# Shaping an antibody against quinol monooxygenase YgiN

An arginine, long and positively charged, marks one edge of this largely helical site on the bacterial quinol monooxygenase YgiN. The binder is an antibody Fv, numbered sequentially along each chain. All structures and outcomes here are computed, so experiments might tell a different story.

Target: MFHIMVLLKVKNPRDIDTVATLLAQVSAVTLEEESCCKKLDVYHSQVDPNLFVLVEQWDKKEDWEAHRNERAFKEIYQPQVLPLVEREPHISELISTPRSL

Starting design: VH: EVQLQESGPSLVKPSQTLSLTCSVTGDSVTDDIWSWIRKFPGNKLEYMGYIFITGFTIYHPSLKSRISITRDTSKNQYYLQLNSVTTEDTATYYCARGFLYYWGQGTSVTVSS VL: DIVLTQSPATLSVTPGDSVSLSCRASQSVRKLLHWYQQKSHESPRLLIKYATRSVSGIPSRFSGSGSGTDFTLSINSVETEDFGMYFCQQSLRIPLTFGGGTKLEIK

Here is the predicted structure of the unmutated complex.
């Protein structure tokens, strides 16, 4: 399991709602079309309105790398989201989680 | 304050091209997504498409063969071109900033012989 | 295409009544459901974004709830300026789509 958290800081506050919409579209298309993506949750900070956090889980790092060849990346994320944000990726390891019962 | 104003013909004949202009003040057409929407008789709304800051465009799939959205940064305007119109294209046409957060006043277009 | 079904088509009320307008999506739109008001001879106005979020300059009597497929716009104590058309709109899937609208009218 490959885990990554991506911090996306919106460059201009007027683009916050546009970025929110586009990120939700990226999440939906990725989960529908890329079976190796197990989670792509989009959080919007209630403390810093310019901050979005992507919480991602993929089967393998190679599947995450291959994502850039997919429709969600090529048609939404790269051409529309990335011009509006500064990106800070955090490749991560899961060190604790409660059991879901 | 952002202001959007649609302009163009109120009457177009079938098979002609509908051309509309959105004039933007208080903002730059290169700084946001700029959309076209139409409202048919009977209050049905249809999202037609948008142009992004890079010139990237997204169109409604049913219109893709006959729609074009373009812009002129020197005039701070963006445009709708709809080819081969029929009476079914009769509607009030709106321009809008972003994913529909600010709408223009609308312009009524009738397609009739 | 995601179909948004609004009910009722017409809602007749007396000023001061509290009302709820329904929007049902044919498939999940998560929280990407927005509400607009269009009064006679006016442009549509955004009331609620992302199902539940308030919009600056909109009276607090407007509130939204729901996620997924079932959404509600609530108007607490309707005022005379609230009569008009109300539309829901989803922004999750291209093409972006609108509901058929609910007309709020005086009883």
């Amino acid at each position: 399991m490959f885990h990554i958290m991506v911090l996306l800081k919106v460059k201009n506050p007027r683009d916050i709602d546009t970025v929110a919409t586009l990120l939700a579209q990226v999440s939906a298309v990725t989960l529908e079309e890329e079976s190796c993506c197990k989670k792509l949750d989009v959080y919007h900070s209630q403390v810093d309105p310019n901050l979005f956090v992507l919480v991602e889980q993929w089967d393998k790092k190679e599947d995450w790398e291959a994502h850039r060849n997919e429709r969600a990346f090529k048609e939404i994320y790269q051409p529309q989201v990335l011009p509006l944000v500064e990106r800070e990726p955090h490749i991560s390891e899961l060190i604790s989680t409660p059991r879901s019962l | 304050e952002v202001q959007l104003q649609e302009s163009g013909p109120s009457l177009v004949k079938p098979s002609q091209t509908l051309s509309l202009t959105c004039s933007v003040t208080g903002d730059s057409v290169t700084d946001d997504i700029w959309s076209w929407i139409r409202k048919f008789p009977g209050n049905k709304l249809e999202y037609m498409g948008y142009i992004f800051i890079t010139g990237f465009t997204i169109y409604h799939p049913s219109l893709k063969s006959r729609i074009s959205i373009t812009r002129d940064t020197s005039k701070n305007q963006y445009y709708l071109q709809l080819n081969s119109v029929t009476t079914e294209d009769t509607a009030t046409y709106y321009c809008a900033r972003g994913f529909l957060y600010y709408w223009g006043q609308g312009t009524s277009v009738t397609v009739s012989s | 295409d995601i179909v948004l079904t609004q009910s009722p088509a017409t809602l007749s009320v007396t000023p001061g009544d509290s009302v709820s307008l329904s929007c049902r999506a044919s498939q999940s739109v998560r929280k990407l459901l927005h509400w607009y008001q269009q009064k006679s001879h006016e442009s549509p106005r955004l009331l609620i974004k992302y199902a539940t979020r308030s919009v600056s300059g909109i009276p607090s009597r407007f509130s939204g709830s729901g996620s997924g497929t079932d959404f509600t716009l609530s108007i607490n104590s309707v005022e005379t300026e609230d009569f008009g058309m109300y539309f829901c709109q989803q922004s999750l899937r291209i093409p972006l789509t609108f509901g058929g609208g609910t007309k709020l009218e005086i009883k």

Each design modifies the incumbent, the best so far, and is compared with it. Substitutions carry forward only when a design becomes the incumbent. Antibody residues are marked heavy-chain or light-chain; unmarked ones belong to YgiN.

## Heavy-chain Y50F/Y101M, light-chain L32A

What happens when heavy-chain Y50, hydrogen-bonded to Q80, changes alongside heavy-chain Y101, against D17, and light-chain L32, against T21 and A24?

The substitutions are predicted to destabilize the complex. Methionine still meets D17, but phenylalanine and alanine lose contact, the alanine probably being too short to reach the helix.

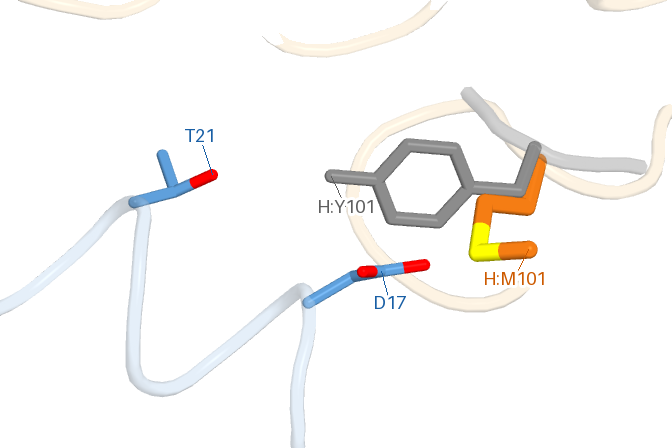
Heavy-chain Y101M, old side chain gray and new orange, with target D17 and T21 in blue. The close-ups each come from a single predicted structure, whose polar contacts are dashed; the description keeps to bonds found in a majority of the models.

## Light-chain R53L/S91G/I94K

Light-chain R53 hydrogen-bonds to H44, light-chain S91 bonds through its backbone to Q25, and light-chain I94 grazes Q25. Does replacing them help?

Doing so is predicted to destabilize the complex. Glycine keeps the backbone bond, but leucine loses H44 and lysine only brushes the target, perhaps too little compensation.

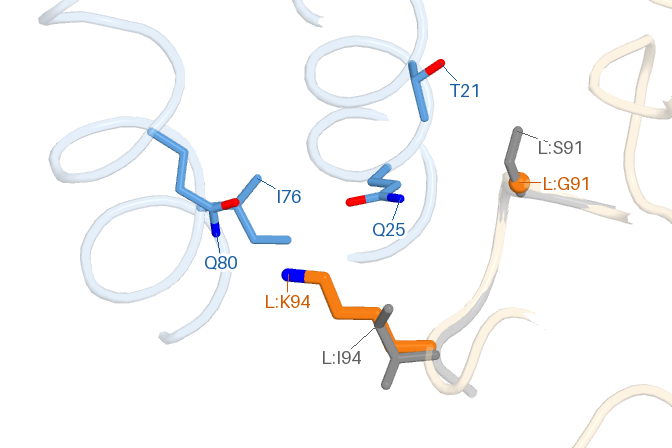
Light-chain S91G/I94K with Q25, I76 and Q80.

## Heavy-chain F99Y, light-chain Y50V

What about heavy-chain F99, covering T18, T21 and L22, and light-chain Y50, touching A20 and hydrogen-bonding to T21 and the D17 backbone?

This pair is predicted to destabilize the complex. The new tyrosine loses L22, and valine, short and without a hydroxyl, makes no lasting contact. Either loss could matter.

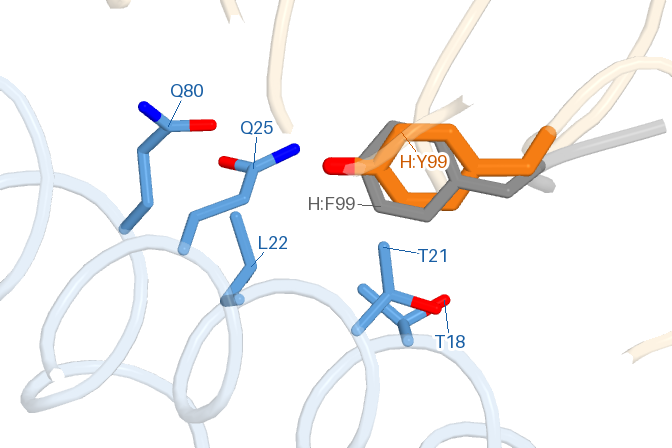
Heavy-chain F99Y with T18, T21 and L22.

## Heavy-chain Y50L/F52L, light-chain Y50T

Can smaller residues replace heavy-chain Y50 at Q80, heavy-chain F52 at Q80 and L84, and light-chain Y50 at D17, A20 and T21?

Removing these rings is predicted to destabilize the complex. Of the replacements, only heavy-chain L52 holds a contact, with Q80, suggesting inadequate reach.

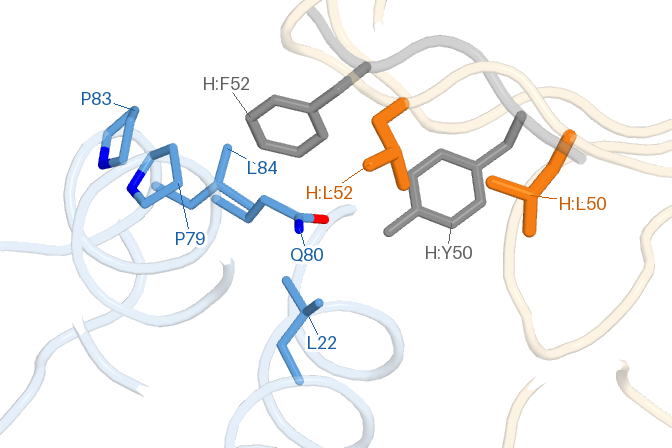
Heavy-chain Y50L/F52L with Q80 and L84.

## Heavy-chain D31S/Y50E, light-chain I94R

The heavy-chain D31 backbone bonds to R14, heavy-chain Y50 bonds to Q80, and light-chain I94 skims Q25. How does redistributing charge here fare?

It is predicted to destabilize the complex. Arginine gains a hydrogen bond to Q25, but both original bonds disappear. Removing an acid near R14 may contribute.

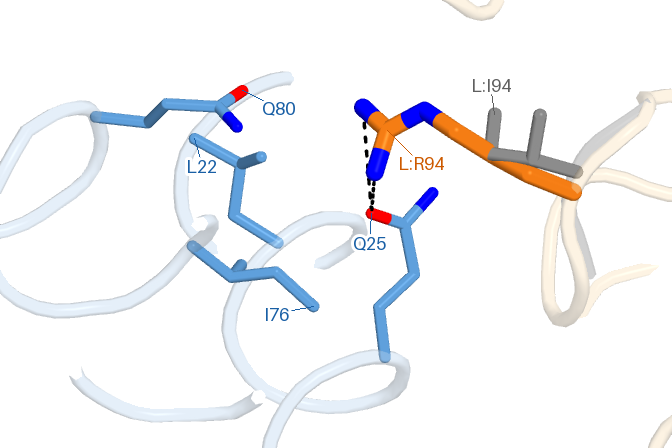
Light-chain I94R with Q25, I76 and Q80.

## Heavy-chain F52N, light-chain L32F

What if heavy-chain F52, against Q80 and L84, turns polar while light-chain L32, against T21 and A24, turns aromatic?

The combination is predicted to stabilize the complex and becomes the incumbent. Asparagine hydrogen-bonds to the P79 backbone, and phenylalanine spreads across A20, T21 and A24, whose small side chains plausibly leave room for a ring. Either could be responsible.

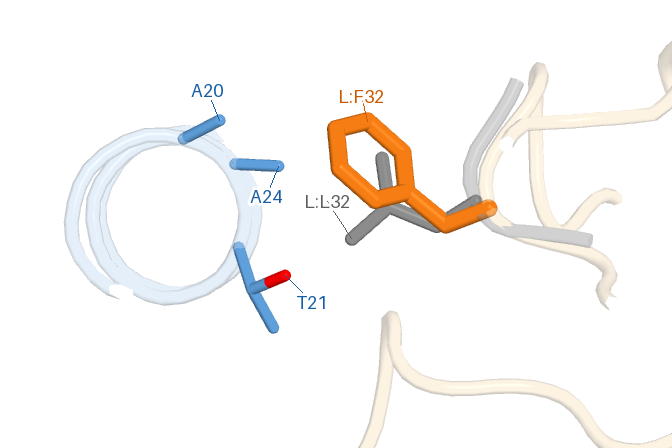
Light-chain L32F with A20, T21 and A24.

## Heavy-chain D31Y/N52F

Do rings suit heavy-chain D31, whose backbone bonds to R14, and heavy-chain N52, bonded to P79?

Together they are predicted to destabilize the complex. Tyrosine bonds to N12 and leans on R14, and phenylalanine regains Q80 and L84. Losing both earlier hydrogen bonds, and the salt bridge from heavy-chain D32 to R14, may outweigh this.

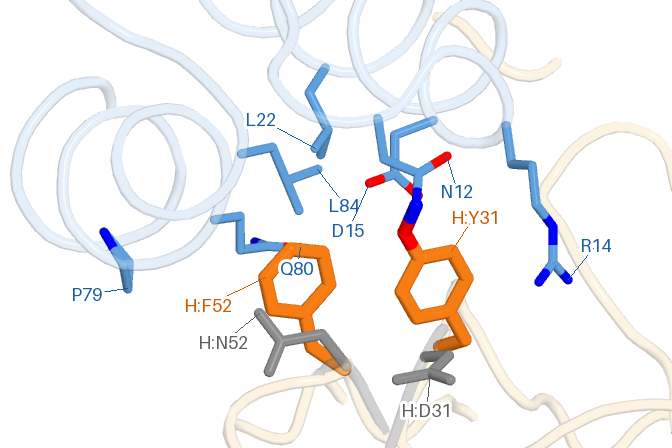
Heavy-chain D31Y/N52F with N12, R14, P79, Q80 and L84.

## Heavy-chain F99L, light-chain S91P

What follows from changing heavy-chain F99, over T18, T21 and L22, together with light-chain S91, bonded to Q25?

Predicted stability is about the same, so the incumbent stays. Leucine gives up L22, while proline keeps the backbone bond and adds T21, possibly an even trade.

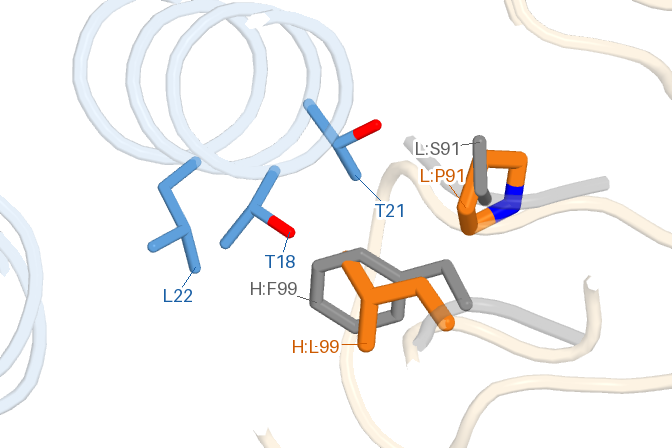
Heavy-chain F99L and light-chain S91P with T18, T21 and L22.

## Heavy-chain Y50N/I53V, light-chain S91A

Heavy-chain Y50 bonds to and rests against Q80, heavy-chain I53 touches L84, and light-chain S91 bonds to Q25. What if all three shrink?

This design is predicted to stabilize the complex and takes over as incumbent. Valine and alanine preserve their contacts, while asparagine merely grazes Q80. Heavy-chain L100 now meets D17, which loses its salt bridge to light-chain K49. These contacts do not clearly explain the gain.

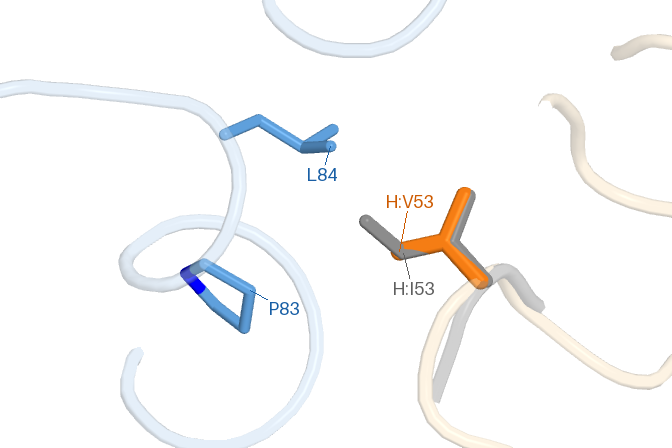
Heavy-chain I53V with P83 and L84.

## Heavy-chain F56Y/L100F, light-chain R30K

How do similar residues serve in place of heavy-chain F56, on P79 and Q80, heavy-chain L100, on D17, and light-chain R30, hydrogen-bonded to S27?

They are predicted to destabilize the complex greatly. Tyrosine adds E75, but phenylalanine and lysine disengage and heavy-chain D31 loses its R14 bond. The losses probably accumulate.

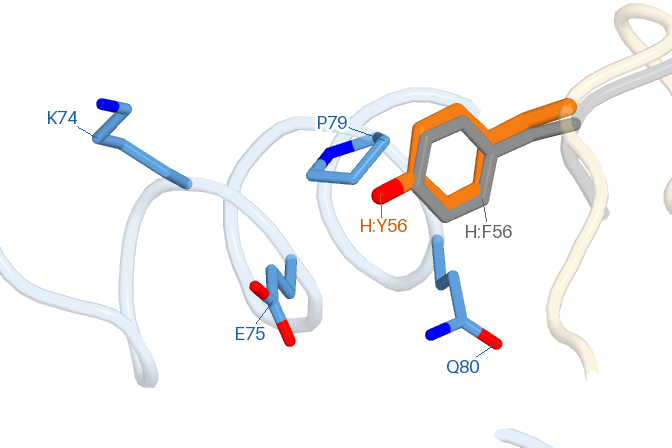
Heavy-chain F56Y with E75, P79 and Q80.

## Heavy-chain F56Y, light-chain R30K

And if only heavy-chain F56, on P79 and Q80, and light-chain R30, bonded to S27, change?

The pair is predicted to destabilize the complex, though less severely, implicating heavy-chain L100F in the previous result. Tyrosine bonds to the E75 backbone, but lysine misses S27, perhaps lacking arginine's reach.

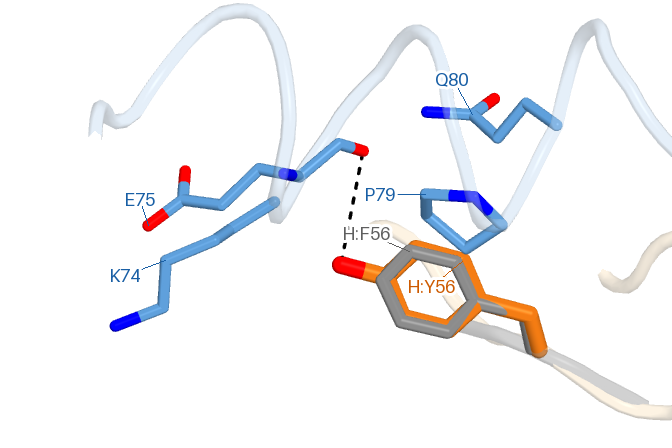
Heavy-chain F56Y with K74, E75, P79 and Q80.

## Heavy-chain F56Y, light-chain F32V

What if the same substitution over P79 and Q80 accompanies shrinking light-chain F32, which covers A20, T21 and A24?

The design is predicted to destabilize the complex. Tyrosine again bonds to E75, but valine scarcely reaches T21 and A24, probably leaving that patch underfilled.

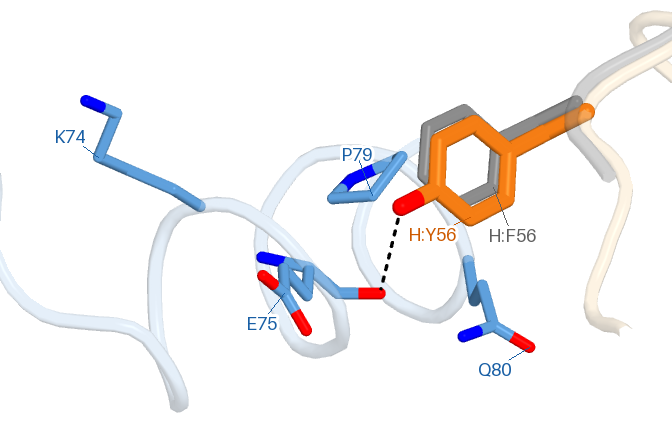
Heavy-chain F56Y beside E75, P79 and Q80.

## Light-chain R30T/F32L

Can light-chain R30, bonded to S27, and light-chain F32, over A20, T21 and A24, both be shortened?

Shortening them is predicted to destabilize the complex sharply. Threonine loses S27 and leucine loses A20, likely loosening two holds on one helix.

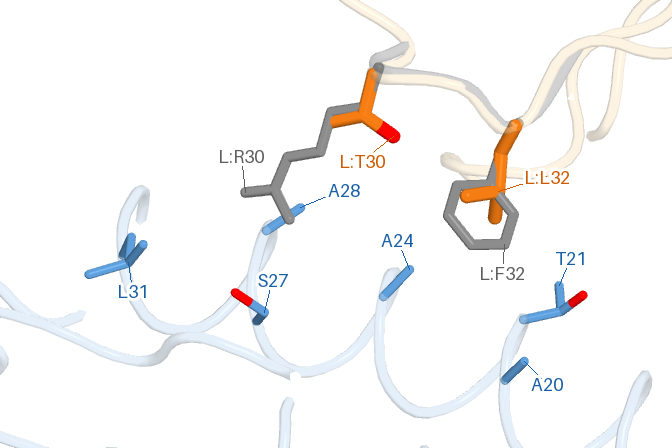
Light-chain R30T/F32L with A20, T21, A24 and S27.

## Heavy-chain I33D/L100N, light-chain L92Y

Heavy-chain I33 grazes T18 and Q80, heavy-chain L100 meets D17, and light-chain L92 covers A24 and A28. How do more polar residues fare?

They are predicted to destabilize the complex severely. No reliable bound arrangement emerges, so contacts cannot explain why.

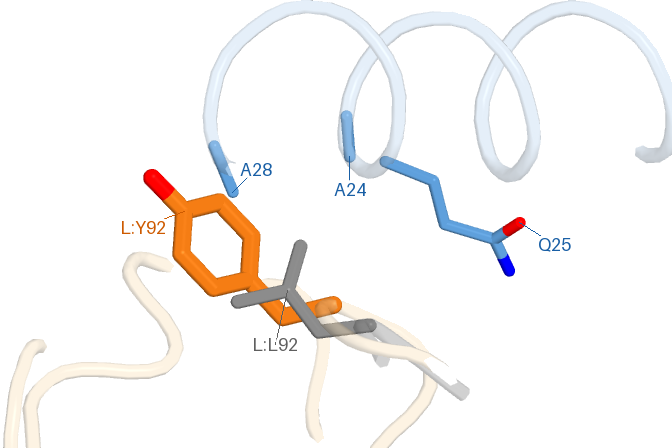
Light-chain L92Y with A24, Q25 and A28.

## Light-chain Y50T/L92I

What comes of replacing light-chain Y50, which lies against and bonds to D17, and light-chain L92, on A24 and A28?

The exchange is predicted to destabilize the complex. Isoleucine retains both alanines, whereas threonine loses contact, the likelier cost despite new salt bridges from neighbors to D17.

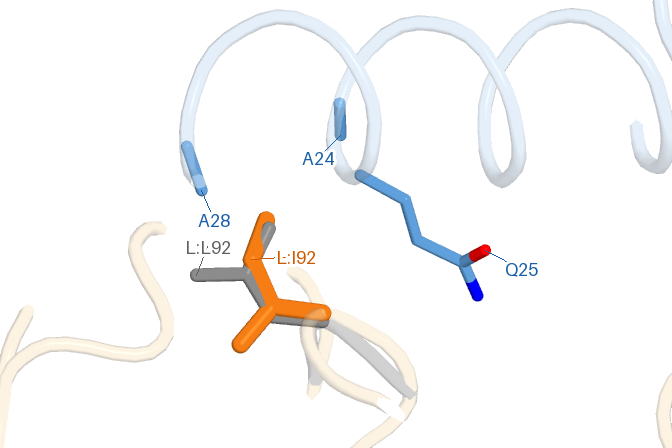
Light-chain L92I with A24, Q25 and A28.

## Heavy-chain D31P, light-chain I94W

Is anything gained by changing heavy-chain D31, backbone-bonded to R14, and light-chain I94, just brushing Q25?

These substitutions are predicted to destabilize the complex. Tryptophan finds no steady partner, and proline loses the R14 bond, possibly by constraining the loop.

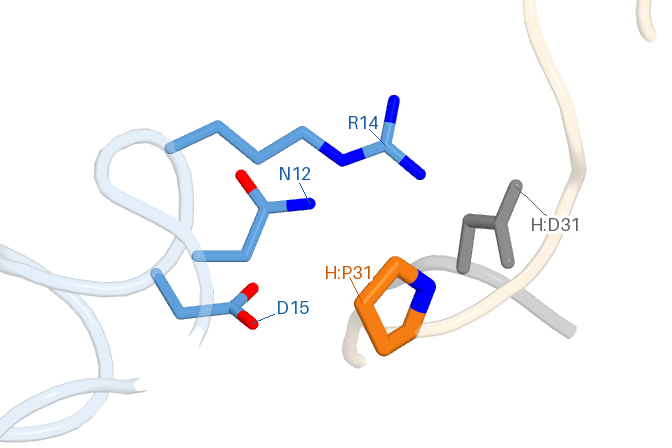
Heavy-chain D31P with N12, R14 and D15.

## Heavy-chain T54Y, light-chain L92G

What if heavy-chain T54, on P83, grows while light-chain L92, on A24 and A28, sheds its side chain?

This is predicted to destabilize the complex greatly. Tyrosine keeps P83, but glycine hardly touches the alanines, and other residues lose contacts with S27, Q80 and L84. Lost hydrophobic packing is a plausible cause.

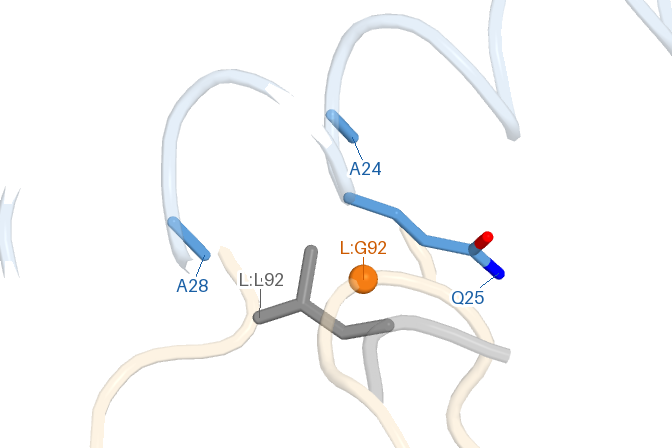
Light-chain L92G with A24, Q25 and A28.

## Heavy-chain D32W/I33L

Heavy-chain D32 forms a salt bridge with R14, and heavy-chain I33 skims T18 and Q80. How do tryptophan and leucine compare?

They are predicted to stabilize the complex, giving a new incumbent. Leucine only grazes Q80, while tryptophan lies against R14, possibly a cation–π interaction. R14 also gains a salt bridge to heavy-chain D31, loses one to heavy-chain D27 and escapes the like charge of heavy-chain R97. Neither substitution is tested alone.

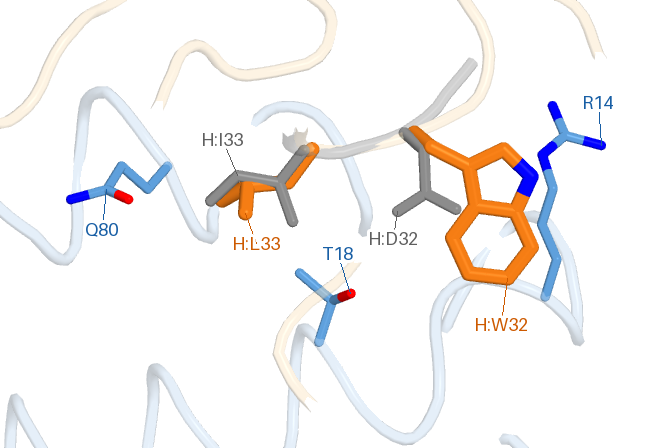
Heavy-chain D32W/I33L with R14, T18 and Q80.

## The resulting design

The best design combines heavy-chain D32W/I33L/Y50N/F52N/I53V with light-chain L32F/S91A. Relative to the start, these are predicted to stabilize the complex greatly, with a confidently modelled interface.

Final design: VH: EVQLQESGPSLVKPSQTLSLTCSVTGDSVTDWLWSWIRKFPGNKLEYMGNINVTGFTIYHPSLKSRISITRDTSKNQYYLQLNSVTTEDTATYYCARGFLYYWGQGTSVTVSS VL: DIVLTQSPATLSVTPGDSVSLSCRASQSVRKFLHWYQQKSHESPRLLIKYATRSVSGIPSRFSGSGSGTDFTLSINSVETEDFGMYFCQQALRIPLTFGGGTKLEIK

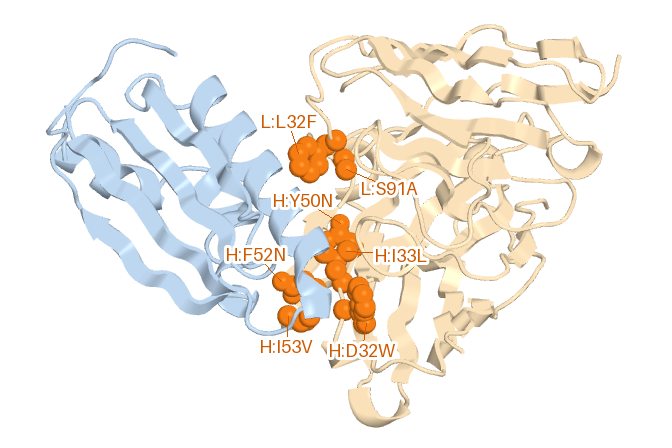
The final complex, with YgiN pale blue, the antibody pale orange and substituted side chains as orange spheres.

## What does YgiN want from a binder?

Along the helix from D17 to A28, the predictions favor broad hydrophobic cover: light-chain F32 over A20, T21 and A24, light-chain L92 over A24 and A28, and heavy-chain F99 over T18, T21 and L22, where leucine may also serve. D17 is met by heavy-chain L100 and light-chain Y50, and S27 by the long light-chain R30. Q25 takes a backbone bond from light-chain position 91 that survives several side chains.

At the edges, they favor an acid and an aromatic ring, heavy-chain D31 and W32, beside R14. Around P79 to L84, they favor the polar heavy-chain N52 with packing from heavy-chain V53, T54 and F56.

Since substitutions come in groups, individual preferences remain inferences. Still, the predictions disfavor designs that shorten light-chain positions 30, 32, 50 or 92, or replace heavy-chain D31, F56 or L100, even when new hydrogen bonds or salt bridges appear.